Refining a minibinder against a Microviridae nonstructural protein

The target was a nonstructural protein from an unclassified member of the Microviridae, or possibly one domain of it: MAIQQIYALRDIKVDAFNKPVLLQNRAVLERALIDAIHDEGNTISIHPEDFQAFHLGEYDESTGKITAKPAEHLFNLSDLGE

The starting design was an 81-residue minibinder: ETPVAFLKKIMDKFKKEMSKYEKEEQKEAAKKVEEELLEEAEKFFDKYAEESDDKEEVKEIAEAVVRYVRHFVKKWLKRNQ

The site was formed mainly by a target helix spanning Arg26 to His38, together with Phe75 on a strand and the stretch from Ser78 to Glu82 at the end of the chain. The binder met it with helices 1 and 3. At the outset, binder Val4, Leu7 and Tyr68 gathered around target Ile34, while binder Glu60, Arg67 and Arg79 formed salt bridges with target Arg31, Asp35 and Glu82, respectively.

All structures and binding outcomes here were predicted by computer, and none was measured in the lab. Each step changed the binder and was compared with the current lead, the best design up to that point.

Step 1. Changing Ile61 to Trp and Phe72 to Met was predicted to impair binding severely. Both sat in helix 3, where Ile61 had rested against target Ala27 and Arg31, and Phe72 against target Glu82. The variant could not be placed reliably on the target. A bulky indole might have crowded the target helix, but the two changes were not separated. The starting design remained the lead.

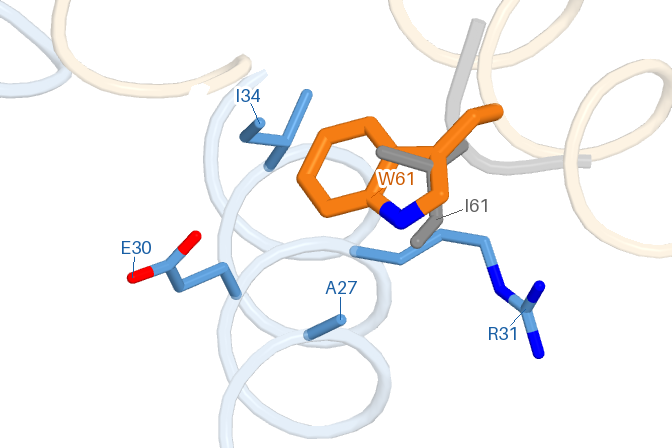
Ile61 to Trp near target Ala27, Glu30, Arg31 and Ile34, with the old side chain in gray, the new one in orange and target residues in blue. Each close-up shows one of several predicted models, with close polar atoms joined by dashes; some don't hold up in repeat predictions, and the text doesn't count them.

Step 2. With Arg67 to Gln, predicted affinity fell sharply. This helix 3 arginine had formed a salt bridge with target Asp35, and without it the model found no dependable binding arrangement. Glutamine can donate hydrogen bonds but is shorter and uncharged, so the loss of the charge pair was the likely cause. The change was dropped.

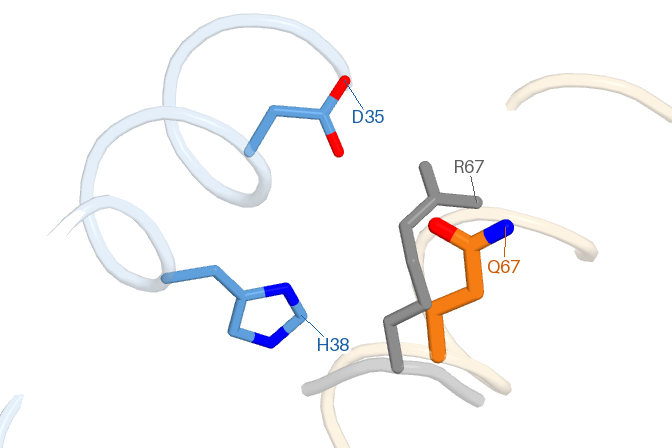
Arg67 to Gln, shown with target Asp35 and His38.

Step 3. Glu60 to Tyr, combined with Phe72 to Tyr, left predicted binding about the same. Tyr60 still lay against target Arg31 but could not keep the salt bridge, and binder Glu57 paired with that arginine instead, perhaps compensating. Tyr72 touched target Glu82 as phenylalanine had, its hydroxyl adding no new bond. Neither change was kept.

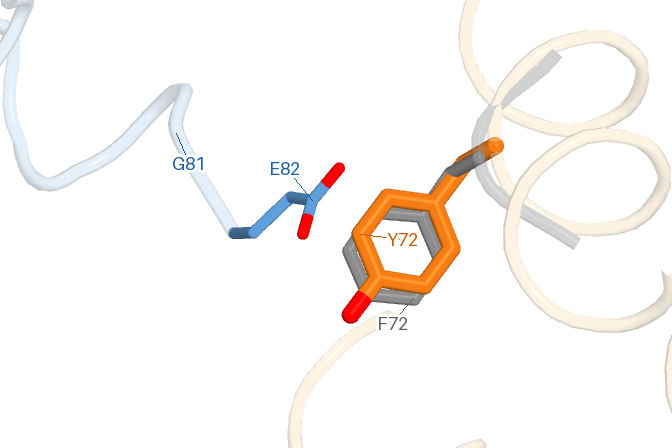
Phe72 to Tyr beside target Gly81 and Glu82.

Step 4. A variant carrying Thr2 to Ser, Ile61 to Val and Arg67 to Lys underperformed badly in silico and had no trustworthy pose. Thr2, in the opening loop, had hydrogen-bonded to target Glu30, Ile61 had contacted target Ala27 and Arg31, and Arg67 had paired with target Asp35. Each substitution was conservative, yet each trimmed a contacting side chain. No single one could be blamed, and all were discarded.

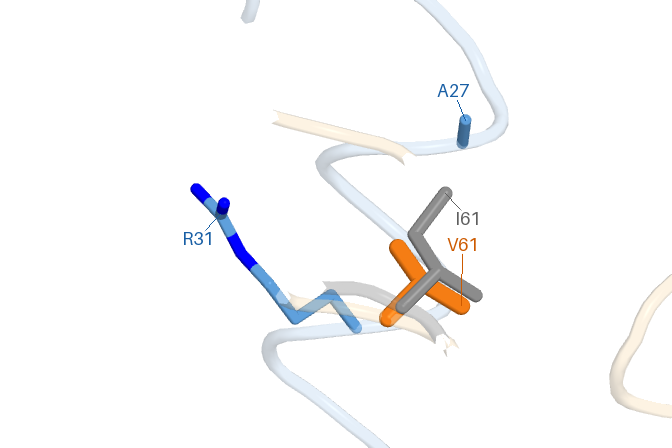
Ile61 to Val, with target Ala27 and Arg31.

Step 5. Ile61 to Arg, made alone, was far inferior by the score. The isoleucine's contacts with target Ala27 and Arg31 gave way to a complex that could not be modelled with confidence. A long, positive side chain was probably a poor fit so close to the target helix and its own positive Arg31. The lead kept isoleucine.

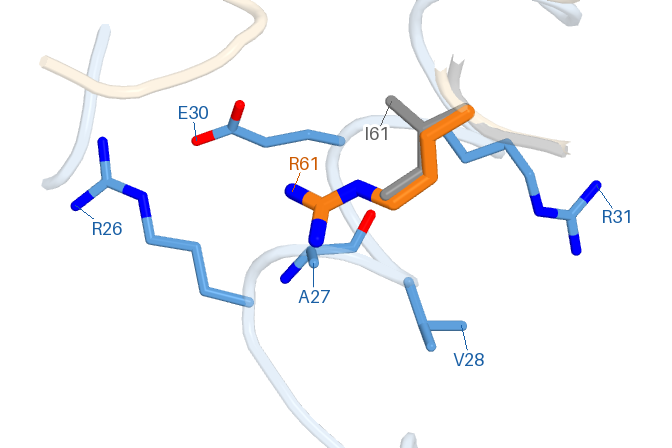
Ile61 to Arg, with the variant laid onto the earlier design's pose near target Arg26, Ala27, Val28, Glu30 and Arg31.

Step 6. Predicted affinity fell when Arg67 was changed to Asn. The salt bridge to target Asp35 disappeared, and the short amide only grazed target His38. Binder Glu57 also lost contact with target Val28. Both neutral amides had now fared worse than arginine, suggesting that reach and charge mattered here, though the contacts did not explain why asparagine did less harm than glutamine. Arg67 stayed.

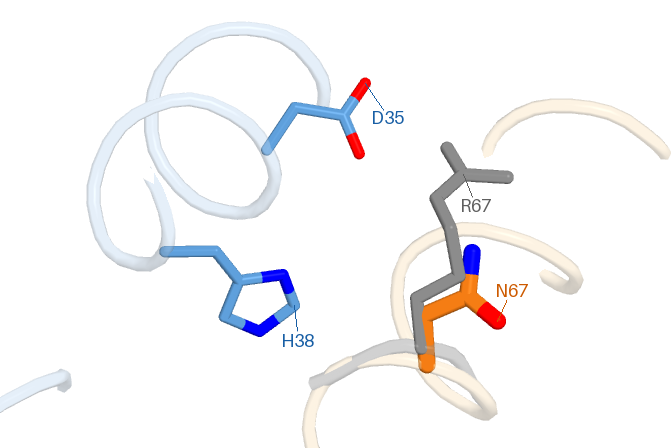
Arg67 to Asn near target Asp35 and His38.

Step 7. Glu57 to Leu together with Ala64 to Ser was predicted to improve binding. At position 57 in helix 3, leucine gave up a hydrogen bond to target Asn25 but kept the contact with target Val28, a natural partner for a nonpolar side chain. Farther along, Ala64 had only brushed target Arg31, Ile34 and Asp35, whereas the serine hydroxyl hydrogen-bonded to Asp35. Either change could have helped, and both entered the new lead.

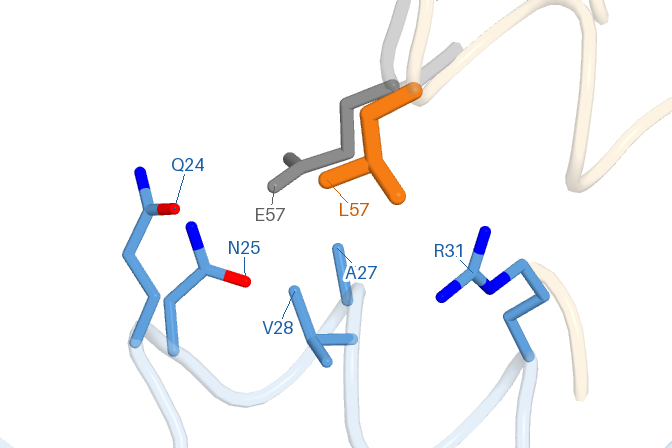
Glu57 to Leu among target Gln24, Asn25, Ala27, Val28 and Arg31.

Step 8. The combination of Lys8 to Gln, Phe72 to Gln and Arg79 to Leu caused a steep fall in predicted affinity, leaving the binder's position uncertain. Lys8 in helix 1 had lain against target Asp79. In helix 3, Phe72 and Arg79 had both touched target Glu82, the arginine also forming a salt bridge. Removing two positive charges and an aromatic ring from beside this acidic stretch plausibly loosened the grip on it. The current lead stood.

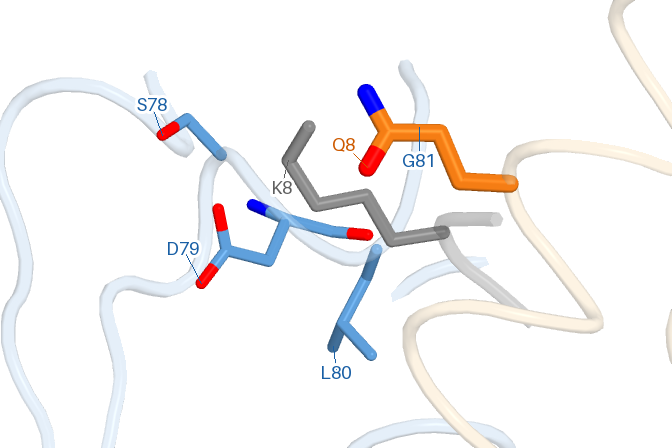
Lys8 to Gln beside target Ser78, Asp79, Leu80 and Gly81.

Step 9. Tyr68 to Trp underperformed the current lead in silico. From helix 3, the tyrosine had contacted target Ile34, Ile37, His38 and Leu80 and hydrogen-bonded to the backbone of Leu80. Tryptophan preserved all of this except the contact with Ile37, while binder Met11 newly touched target Gly81. The wider ring apparently matched this largely nonpolar patch less well, and tyrosine was retained.

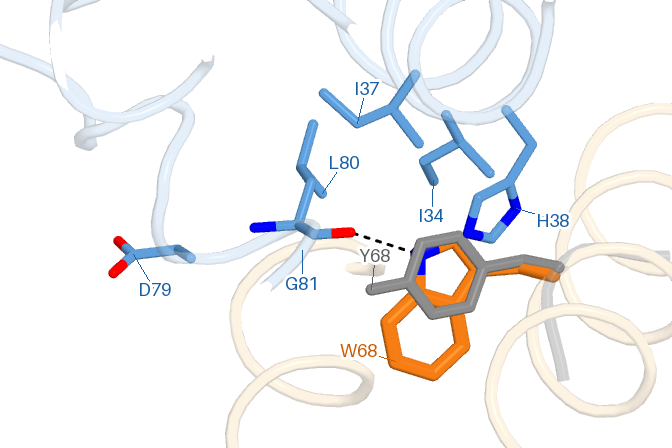
Tyr68 to Trp, with target Ile34, Ile37, His38 and Leu80.

Step 10. Predicted affinity rose with Met11 to Lys, Glu34 to Leu and Glu60 to Asp. Met11 in helix 1 had made no lasting contact, but lysine hydrogen-bonded to the backbone of target Asp79 and Gly81, as suits an amino group facing carbonyl oxygens. Binder Lys8 also gained a salt bridge to target Asp79, and Tyr68 a hydrogen bond to the Gly81 backbone, while Phe72 lost touch with target Glu82. Asp60 still contacted target Arg31 but without a salt bridge, and binder position 34, in helix 2, stayed off the interface. Lys11 was the most plausible contributor, although it was not tested alone. All three changes were carried forward.

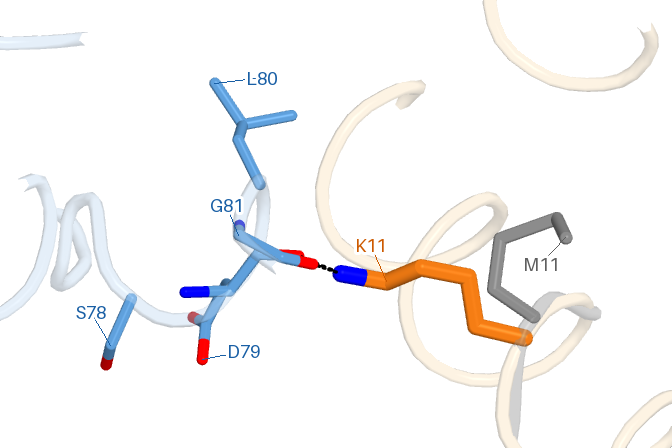
Met11 to Lys next to target Ser78, Asp79, Leu80 and Gly81.

Step 11. Phe45 to Met outperformed the current lead in silico. Neither residue at this helix 2 position made steady contact with the target, so the contacts did not explain the gain. The more flexible methionine may have altered how the binder's own helices settled together. This variant became the lead.

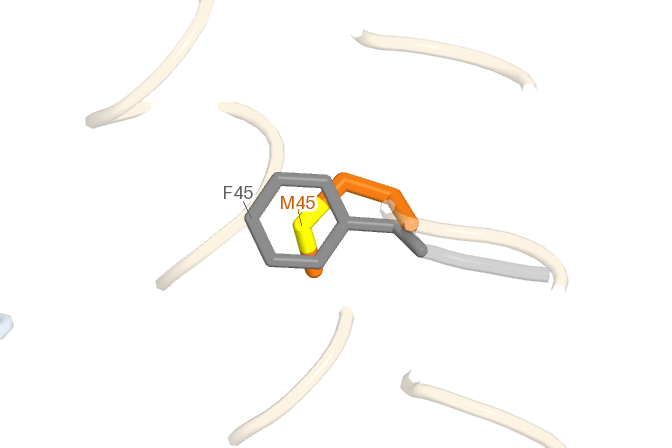
Phe45 to Met, with no target residue close enough to be drawn.

Step 12. Lys8 to Arg made little difference to predicted affinity. Arginine still lay against target Asp79 but did not reproduce the lysine's salt bridge. That particular bond therefore seemed dispensable, at least while a positive side chain remained near the acid. The lead kept lysine.

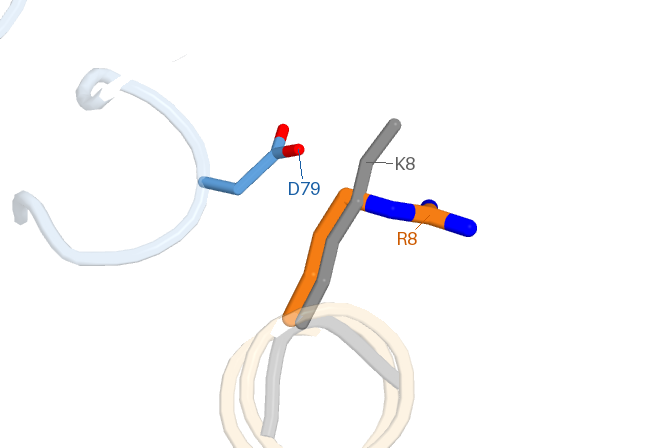
Lys8 to Arg beside target Asp79.

Step 13. Ile61 to Thr, Ala62 to Lys and His71 to Trp, all in helix 3, together scored about level with the current lead. Thr61 maintained the contact with target Arg31, Trp71 lay against target His38 as histidine had, and position 62 remained out of contact. Binder Thr2 gained a nonpolar contact with target Glu30, and Leu57 one with target Arg31. There appeared to be room for a larger ring at position 71, but no change was adopted.

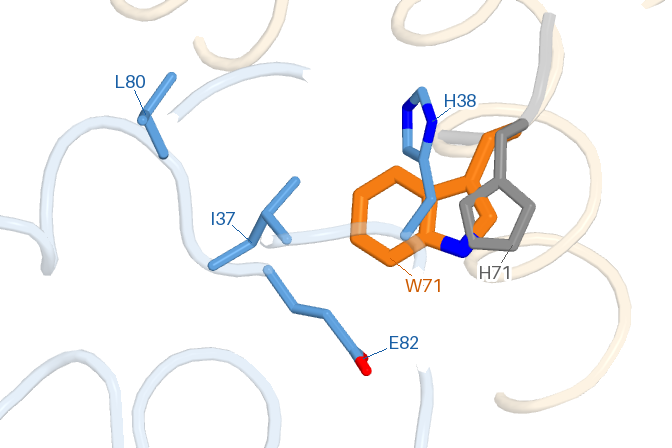
His71 to Trp near target Ile37, His38, Leu80 and Glu82.

Step 14. Pairing Lys8 to Phe with Ser64 to Arg was predicted to impair binding heavily, and no credible complex emerged. Phenylalanine could not replace the lysine's salt bridge to target Asp79. Arginine might in principle have paired with target Asp35, the serine's hydrogen-bond partner, but a spot where even alanine had brushed the target probably had little room for it. Either change could have been responsible, and both were set aside.

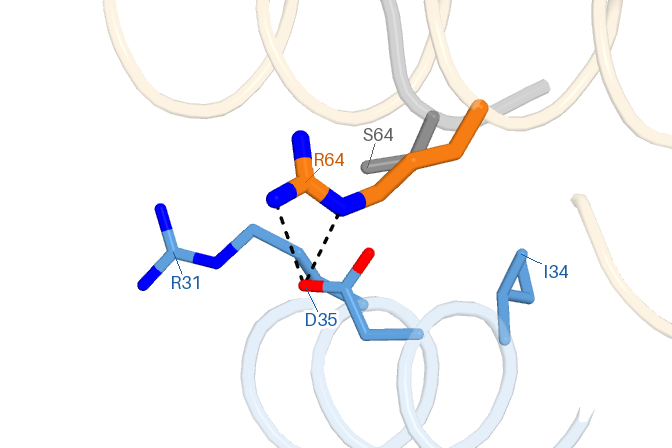
Ser64 to Arg, with target Arg31, Ile34 and Asp35.

Step 15. Predicted affinity held roughly steady with Glu50 to Lys, Asp53 to Pro and Ile61 to Thr. Position 50 in helix 2 and position 53 in the following loop made no stable target contact before or after. Thr61 again met target Arg31, and the extra contacts of binder Thr2 with target Glu30 and Leu57 with Arg31 returned. The lead was unchanged.

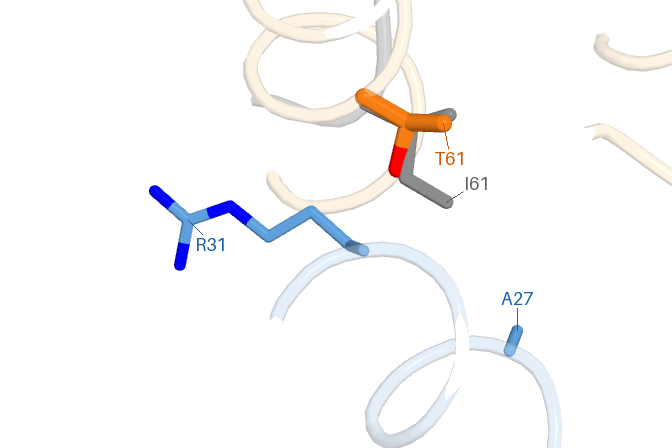
Ile61 to Thr near target Ala27 and Arg31.

Step 16. Ile61 to Thr with Lys74 to Arg was neither superior nor inferior by the score. Position 74 in helix 3 did not engage the target with either side chain, and Thr61 came with the same contacts as before. Its repeated tolerance suggested that position 61 could accept a compact polar residue, at least in this lead. The changes were not taken up.

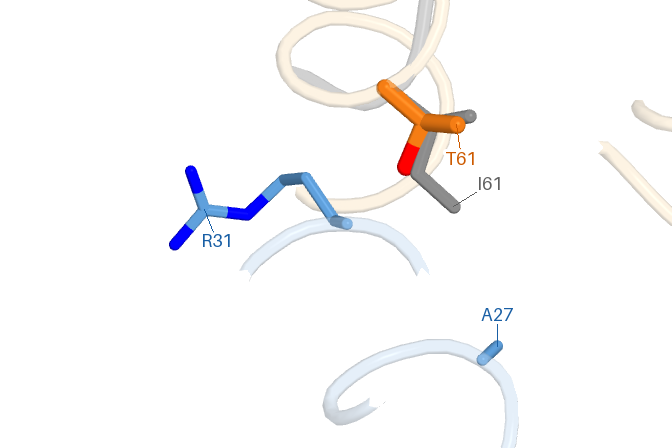
Ile61 to Thr, shown with target Ala27 and Arg31.

Step 17. Val4 to Leu, Lys11 to Ala and Ser64 to Ala lowered predicted affinity drastically, with no reliable pose remaining. Val4 in helix 1 had nestled against target Glu30, Ile34, Phe75 and Leu80, and its backbone had hydrogen-bonded to Glu30. Leucine may have been too large for that space. The alanines also removed the groups through which Lys11 had bonded to the backbone of target Ser78, Asp79 and Gly81, and Ser64 to target Asp35. The effects could not be untangled, and the lead stood.

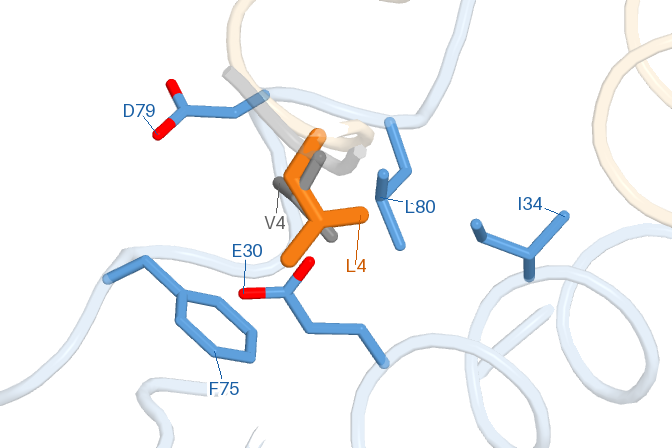
Val4 to Leu among target Glu30, Ile34, Phe75, Asp79 and Leu80.

Step 18. Reverting Asp60 to Glu and Ser64 to Ala had no clear effect on predicted binding. The longer glutamate regained the salt bridge to target Arg31, while alanine lost the hydrogen bond to target Asp35 and only skimmed the surface. Binder Leu7 also picked up a contact with target Leu80. Gain and loss may have cancelled, or neither bond mattered much. Ala64 was evidently tolerable in this setting, pointing suspicion in step 17 toward the other two changes. The lead kept Asp60 and Ser64.

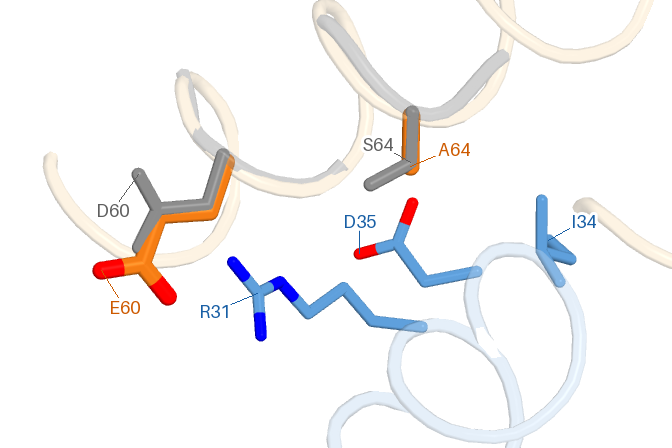
Ser64 to Ala and Asp60 to Glu, with target Arg31, Ile34 and Asp35.

The best design overall was the lead from step 11: ETPVAFLKKIKDKFKKEMSKYEKEEQKEAAKKVLEELLEEAEKFMDKYAEESDDKELVKDIAESVVRYVRHFVKKWLKRNQ

It carried Met11 to Lys, Glu34 to Leu, Phe45 to Met, Glu57 to Leu, Glu60 to Asp and Ala64 to Ser. It was predicted to bind far better than the starting design, through a confidently modelled interface that also included a hydrogen bond from binder Lys15 to the backbone of target Glu82.

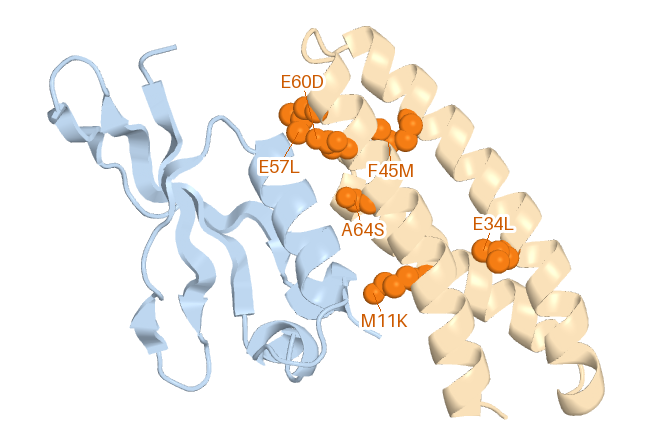
The whole final complex, with the target in pale blue, the binder in pale orange and side chains that differ from the start as orange spheres.

For this target, the predictions favored a nonpolar center in which binder Val4, Leu7 and Tyr68 covered target Ile34 and its neighbors, with tyrosine preferred over tryptophan at 68. Along the target helix, they favored arginine at 67 to pair with Asp35, leucine at 57 against Val28, and compact residues at 61 (isoleucine or threonine) and 64 (serine or alanine). Toward the target's acidic end, they favored positive side chains: lysine or arginine at 8, lysine at 11 to bond with the backbone, and arginine at 79, though the evidence for 11 and 79 came only from combined changes. Positions 60 and 71 were more permissive, and methionine at 45 helped without touching the target. The predictions argued against neutral amides at 67 and arginine at 61 and, less certainly, against added bulk at 4, 61 or 64 and the removal of positive charge facing target Asp79 to Glu82.